A binder for this site had to cover exposed hydrophobic side chains while accommodating the charged and polar groups around them, on a surface built largely from β-strands. The target was the fervidolysin-like N-terminal prodomain domain-containing protein from Haladaptatus, possibly just one domain of it, and the binder was a 117-residue nanobody.

Target sequence: MANHGKGDSGRDTVEVNVGYDGTDGKNAAMDAAVEVVREFESLDVVTIRISREDWAELDDHPEIRYVEENGKTGA

Starting nanobody: QLQLVESGGGLVQAGGSLRLSCTASGSYWVIGWFRQGPGKEREFVASILAASGKTYYVDSVKGRFTISRDNAKNTLYLQMNSLKSEDTAVYYCAALSYIGGRLSEHWGKGTRVTVSS

The two are predicted to dock like this:
């Protein structure tokens, strides 16, 4: 399946873990996601793929606790 | 495999204090406390990110509850002060940890806190 040169899809996306508050926070994370990788709804966490521009906006959302790059948060 | 064991729950009068403990048998990416009151859905209480140590609290407990950890003892704490009847719940220690490069969720069995008036 070839996936090259399709519009703005060449921009870097990053996989992040998002901690959210309530339904509003969950919806904000889902709306920002280019791709939903895994949901941990019982823990209010979702792993998503997101552009860096959208990451900054999501991190400022009042119902988002944290946005951290997957695999960079510890040893 | 990460195991989480809570302790410290009990019966306490309103205005009182309790400290919950959670012994964690491995590493985690994020760990925290969740609670489920009678007839309610489980809700977030507080969490700590393992790497940064940053903490987060639900608004209803800010200024009253403090989450902390002692990494030498592999123990997470929740100091609960100025307890109210609405804090009555089963409190669960829960975490996300990497297993084989993928996050996996882990839950303790819970410890009951009853706040009487």
């Amino acid at each position: 399946m070839a996936n090259h040169g399709k519009g703005d899809s060449g921009r870097d996306t990053v996989e992040v873990n998002v901690g959210y508050d309530g339904t509003d926070g969950k919806n904000a994370a889902m709306d920002a996601a280019v791709e939903v990788v895994r949901e941990f709804e019982s823990l209010d966490v979702v792993t998503i793929r997101i552009s860096r521009e959208d990451w900054a906006e999501l991190d400022d959302h009042p119902e988002i606790r944290y946005v951290e790059e997957n695999g960079k948060t510890g040893a | 495999q990460l195991q989480l064991v809570e302790s410290g729950g009990g019966l306490v009068q309103a205005g009182g204090s309790l400290r919950l403990s959670c012994t964690a048998s491995g590493s985690y990416w994020v760990i925290g406390w969740f609670r489920q009151g009678p007839g309610k859905e489980r809700e977030f209480v507080a969490s700590i990110l393992a790497a940064s140590g940053k903490t987060y609290y639900v608004d209803s407990v800010k200024g009253r509850f403090t989450i902390s950890r002692d990494n030498a003892k592999n123990t997470l704490y929740l100091q609960m002060n100025s307890l109210k009847s609405e804090d009555t719940a089963v409190y669960y220690c829960a975490a996300l940890s990497y297993i084989g490069g993928r996050l996996s969720e882990h839950w303790g069995k819970g410890t009951r806190v009853t706040v009487s008036s």

All structures were predicted, and every change in binding came from a computational assessment of those structures rather than from measurement. Residues are numbered sequentially along each chain, not by an antibody scheme. Each trial mutated the baseline, meaning the best nanobody up to that point, and was compared with it.

Trial 1 was W29Y. The tryptophan lay against target N17, V45, Y66 and T73 and hydrogen-bonded to E68 and T73. The mutation left the predicted hold on the target tighter, and it entered the baseline. The tyrosine rested against target N70 and K72 in this model. A smaller aromatic ring with a hydroxyl may have suited this polar edge better, although the contacts alone did not explain the gain.

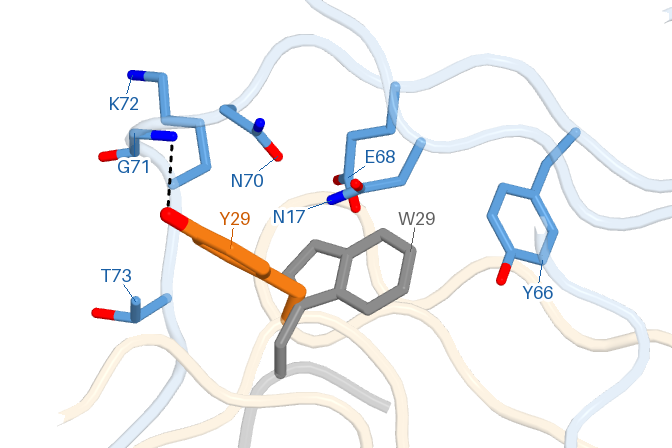
W29Y, with the old side chain in gray, the new one in orange and target residues, including N17, E68, N70 and K72, in blue. Only one of the repeated predictions is pictured each time, with dashes for its possible hydrogen bonds; the text goes by what most predictions agree on, which may be fewer bonds.

Trial 2, Y28N, replaced a tyrosine that had no consistent contact with the target. For this variant the computed affinity declined, and Y28 was kept. The asparagine found no steady partner either. Hydrogen bonds appeared from the backbone of binder A50 and A51 to target E68, and from binder Y98 to target E15, so the contacts did not account for the loss.

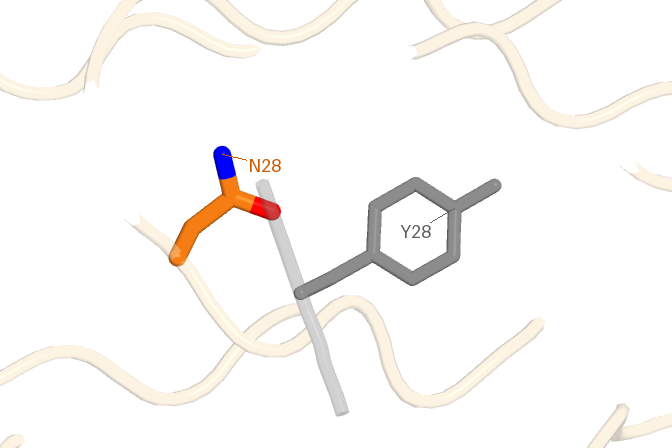
Y28N, with no target residue near enough to be drawn.

Trial 3 was V30S/R102S. The valine leaned on target Y66, and the arginine sat near the like charge of target R38. Modelled binding went up, making W29Y/V30S/R102S the baseline. Binder S30 had no lasting contact, and S102 only grazed target R38. Relief of charge repulsion was a plausible cause, but neither mutation was tested alone.

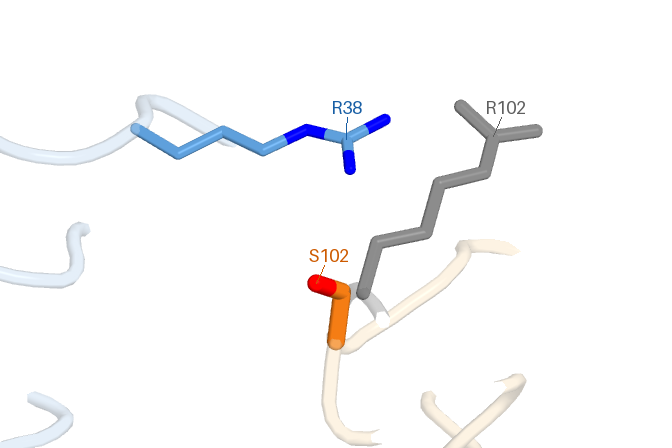
R102S beside target R38.

Trial 4, Y56K, changed a ring that lay against target R65 and Y66. The predicted outcome for engagement of the target was a large loss, and the baseline stood. The lysine still touched R65 but no longer Y66. It probably cost ring packing while bringing a positive charge next to the target's arginine.

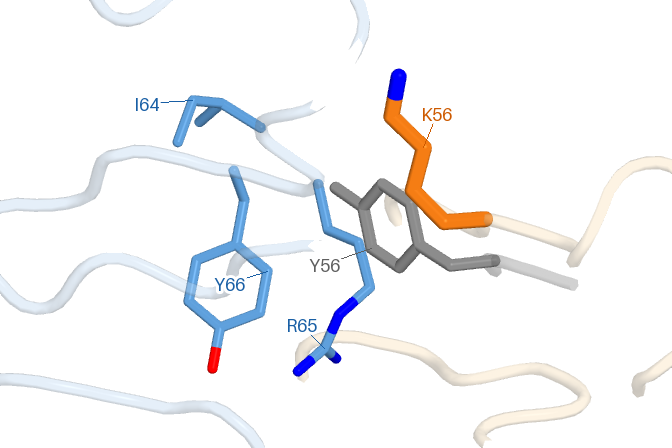
Y56K with target I64, R65 and Y66.

Trial 5 was Y98H. The tyrosine hydrogen-bonded to target N70 and to the backbone of G71, against which it also rested. The computed binding call was a large loss, so Y98 stayed. Histidine only brushed target N70. Binder Y29 also lost a hydrogen bond to target E68 that it made in this baseline, while binder E105 gained contact with target F40. The shorter side chain apparently could not reach the loop as tyrosine had.

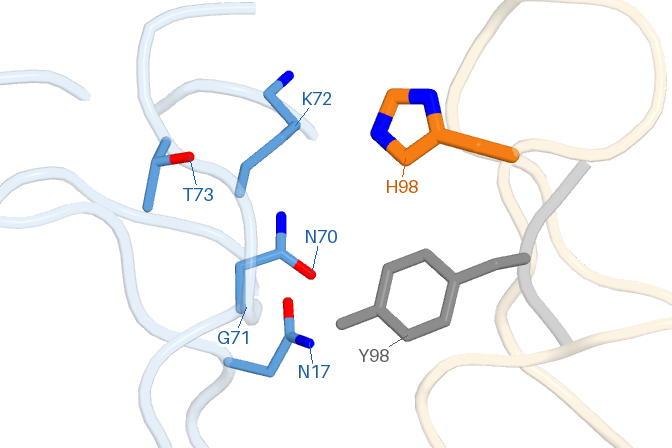
Y98H with target N17 and the loop from N70 to T73.

Trial 6 was L49K/Y56H. The leucine touched target Y66 and E68, and the tyrosine touched target R65 and Y66. In this mutant, predicted binding was greatly diminished, and neither mutation was kept. Binder K49 stayed on target Y66, formed a salt bridge with D59 and hydrogen-bonded to the V67 backbone. Binder H56 hydrogen-bonded to target D21 and touched R65, while binder Y29 traded its bond to target E68 for one to the E69 backbone. The new polar links seemed a poor substitute for the original packing, though the two mutations could not be judged separately.

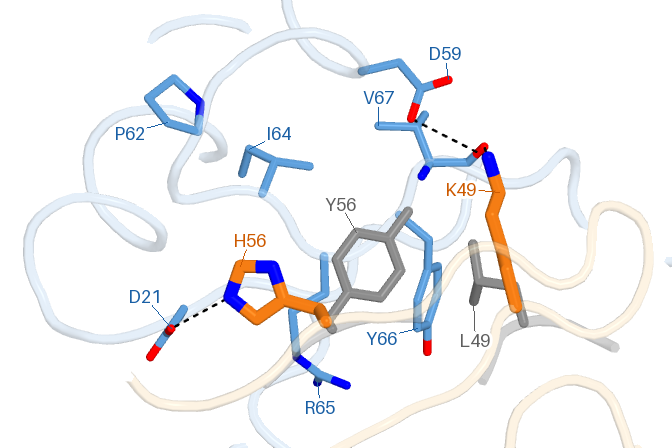
L49K/Y56H, with the old binder laid onto the new pose, near target D21, D59, R65, Y66 and V67.

Trial 7, L103V, shortened a residue that lay on target F40 and hydrogen-bonded through its backbone to target R38. It left the modelled hold far looser than the baseline's and was dropped. Valine still met F40, but the bond to R38 was gone. Binder Y29 lost its bonds to target N17 and E68, although some new packing appeared elsewhere. A shorter, β-branched side chain may have shifted how the loop, and with it the nanobody, was seated.

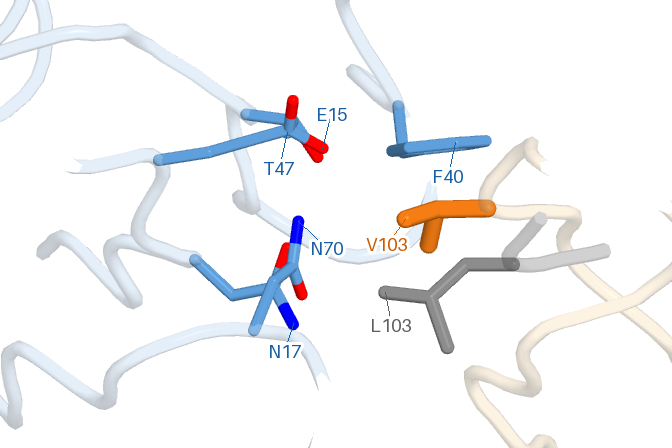
L103V with target E15, N17, F40, T47 and N70.

Trial 8 was Y29N/A95F. The tyrosine hydrogen-bonded to target N17 and E68 and touched N17 and T73, while the alanine just reached target L43. The variant's predicted affinity declined steeply, and the baseline was unchanged. Binder N29 bonded instead to target N70 and the backbone of G71 and K72, and binder F95 made no stable contact. A few contacts gained elsewhere did not compensate. Losing the ring at 29, adding bulk at 95, or both could have been responsible.

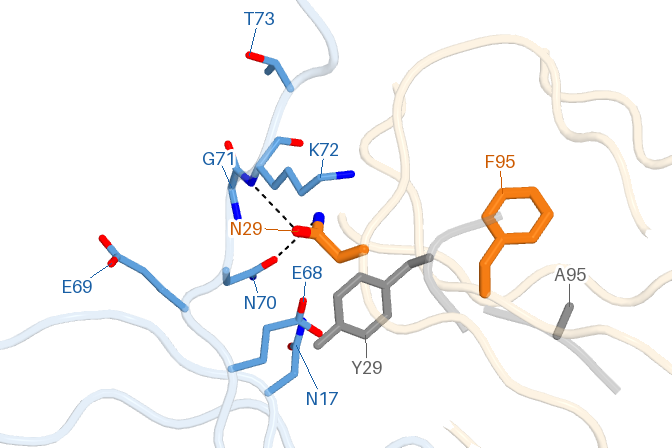
Y29N/A95F with target N17 and the stretch from E68 to T73.

Trial 9, A50G, removed a methyl group that touched target A75. Computed binding stayed about where it was, and the baseline kept its alanine. Glycine had no regular partner, which suggested that this contact with the end of the target chain contributed little.

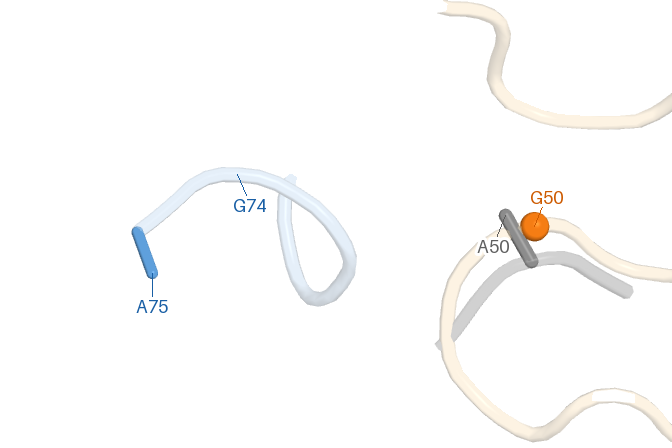
A50G with target G74 and A75.

Trial 10, Y56R, returned to the ring lying against target R65 and Y66. The modelled result for target engagement was a heavy loss, and the mutation was discarded. The arginine formed a salt bridge with target D21, bonded to the backbone of P62 and I64, and still touched R65. Like lysine, it gave up target Y66, so ring packing appeared to be worth more here than added polar bonds.

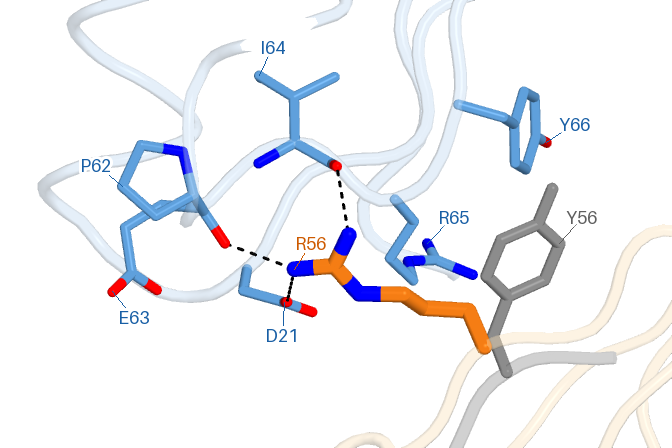
Y56R with target D21 and the stretch from P62 to Y66.

Trial 11 was Y56Q/L96W. Along with the tyrosine on target R65 and Y66, it changed a leucine nestled among target F40, L43 and V45. The predicted call was a large loss of binding, and the baseline stood. The variant could not be placed reliably on the target, so its contacts were unknown. Tryptophan may have overfilled the hydrophobic patch, but losing the ring at 56 could have been enough.

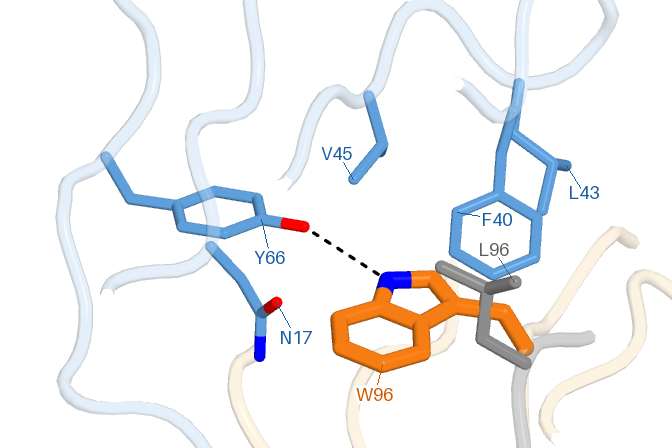
L96W with target N17, F40, L43, V45 and Y66.

Trial 12, Y56F, removed the hydroxyl from the same ring on target R65 and Y66. The mutant showed enhanced binding in the prediction, and the baseline became W29Y/V30S/Y56F/R102S. Phenylalanine kept both contacts. The hydroxyl had made no hydrogen bond to the target, so removing it may have saved the cost of stripping water from an unpaired polar group.

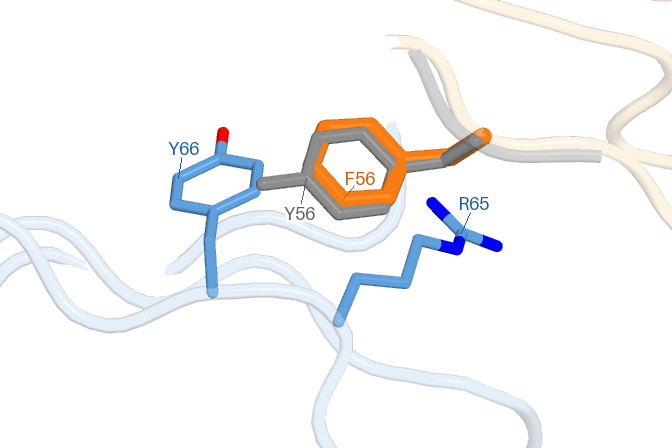
Y56F with target R65 and Y66.

Trial 13, S104E, changed a serine in glancing contact with target F40. It left the expected hold much as it was and was not carried forward. Glutamate likewise only skimmed F40, while binder R42 gained contact with target S42 and hydrogen bonds to the backbone of target E41 and S42. Position 104 was probably exposed enough to tolerate a charge.

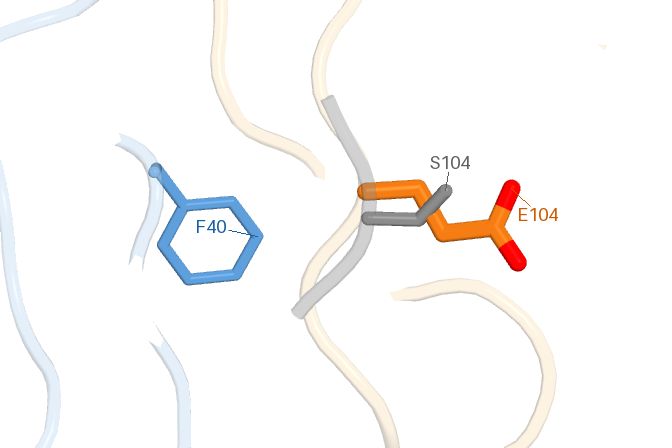
S104E beside target F40.

Trial 14 was L96V/L103R. Binder L96 sat among target F40, L43 and V45, and binder L103 lay on F40 with its backbone bonded to target R38. For this variant the computed affinity fell sharply, and both leucines were retained. No dependable pose emerged. Shrinking one leucine and replacing the other with a cation near R38 plausibly spoiled coverage of the hydrophobic patch, but their shares were unresolved.

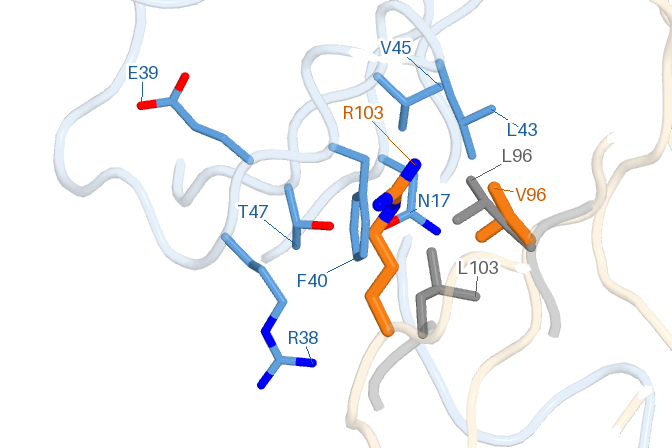
L96V/L103R, laid onto the earlier design's pose, near target R38, F40, L43 and V45.

Trial 15 was Y29N/L49V. The tyrosine touched target N17 and hydrogen-bonded to it and to E68, and the leucine rested on target Y66. Predicted binding went far down, leaving the baseline in place. Binder V49 still touched Y66, whereas binder N29 bonded only to the backbone of target K72. Binder S30 gained a hydrogen bond to target Y66, and binder Y98 lost one to target N17. Both variants containing Y29N fared badly, which pointed toward the tyrosine without isolating it.

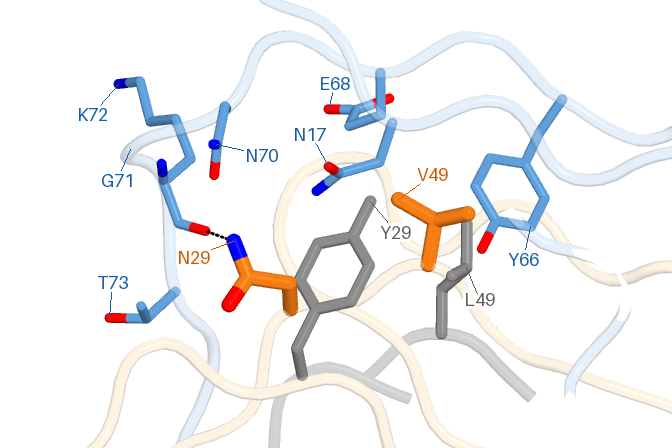
Y29N/L49V with target residues including N17, Y66, E68 and K72.

Trial 16 was F56Y/S102P. The phenylalanine lay against target R65 and Y66, and the serine just reached target R38. The computed outcome for engagement was essentially no change, so the baseline stayed. Tyrosine made the same contacts as phenylalanine, and proline made no steady ones. Given trial 12, either the preference for phenylalanine was modest or proline offset the returning hydroxyl.

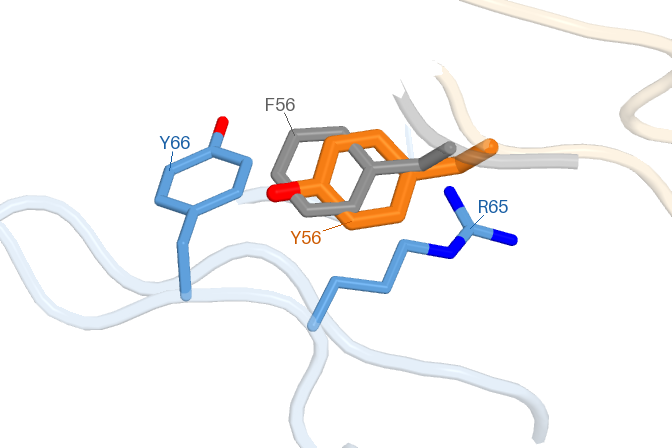
F56Y with target R65 and Y66.

Trial 17 was Y98L. In this baseline the tyrosine rested on target G71 and hydrogen-bonded to its backbone and to N17 and N70. The modelled binding call was a large loss, and Y98 was kept. Leucine scarcely reached target N70, while binder Y29 gained packing against target E68. As with histidine, the likely cause was the loss of a hydroxyl held far enough out to bond with the target loop.

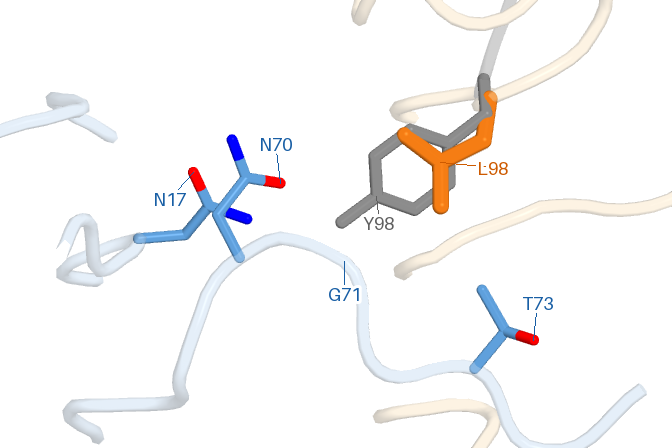
Y98L with target N17, N70, G71 and T73.

The best design overall was W29Y/V30S/Y56F/R102S, from trial 12. It was predicted to bind far better than the starting nanobody, with moderate confidence in its modelled interface.

Final nanobody: QLQLVESGGGLVQAGGSLRLSCTASGSYYSIGWFRQGPGKEREFVASILAASGKTFYVDSVKGRFTISRDNAKNTLYLQMNSLKSEDTAVYYCAALSYIGGSLSEHWGKGTRVTVSS

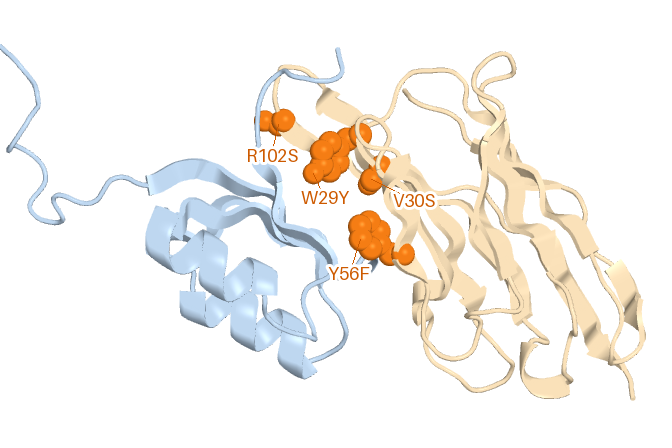
The whole final complex, with the target in pale blue, the binder in pale orange and the side chains that differ from the start as orange spheres.

Taken together, the predictions favored nonpolar packing over two target patches and tyrosines at the polar edge. Binder L96 and L103 covered the patch formed by target F40, L43 and V45, with the need for leucine shown most directly at 103. Binder F34, E105 and W107, which were never varied, also met target L43. The patch at target R65 and Y66 was met by binder F44 and L49 and favored a six-membered aromatic ring at binder position 56, preferably phenylalanine. At the polar edge, binder Y29 hydrogen-bonded to target N17 and E68, and binder Y98 to target N17, N70 and G71.

The predictions argued against basic or small polar side chains at binder position 56, shorter ones at 98 and 103, and, less certainly, asparagine at 29 or a positive charge near target R38. Binder positions 50 and 104 tolerated the substitutions tried. In no variant did added salt bridges or hydrogen bonds make up for losing the ring against target Y66.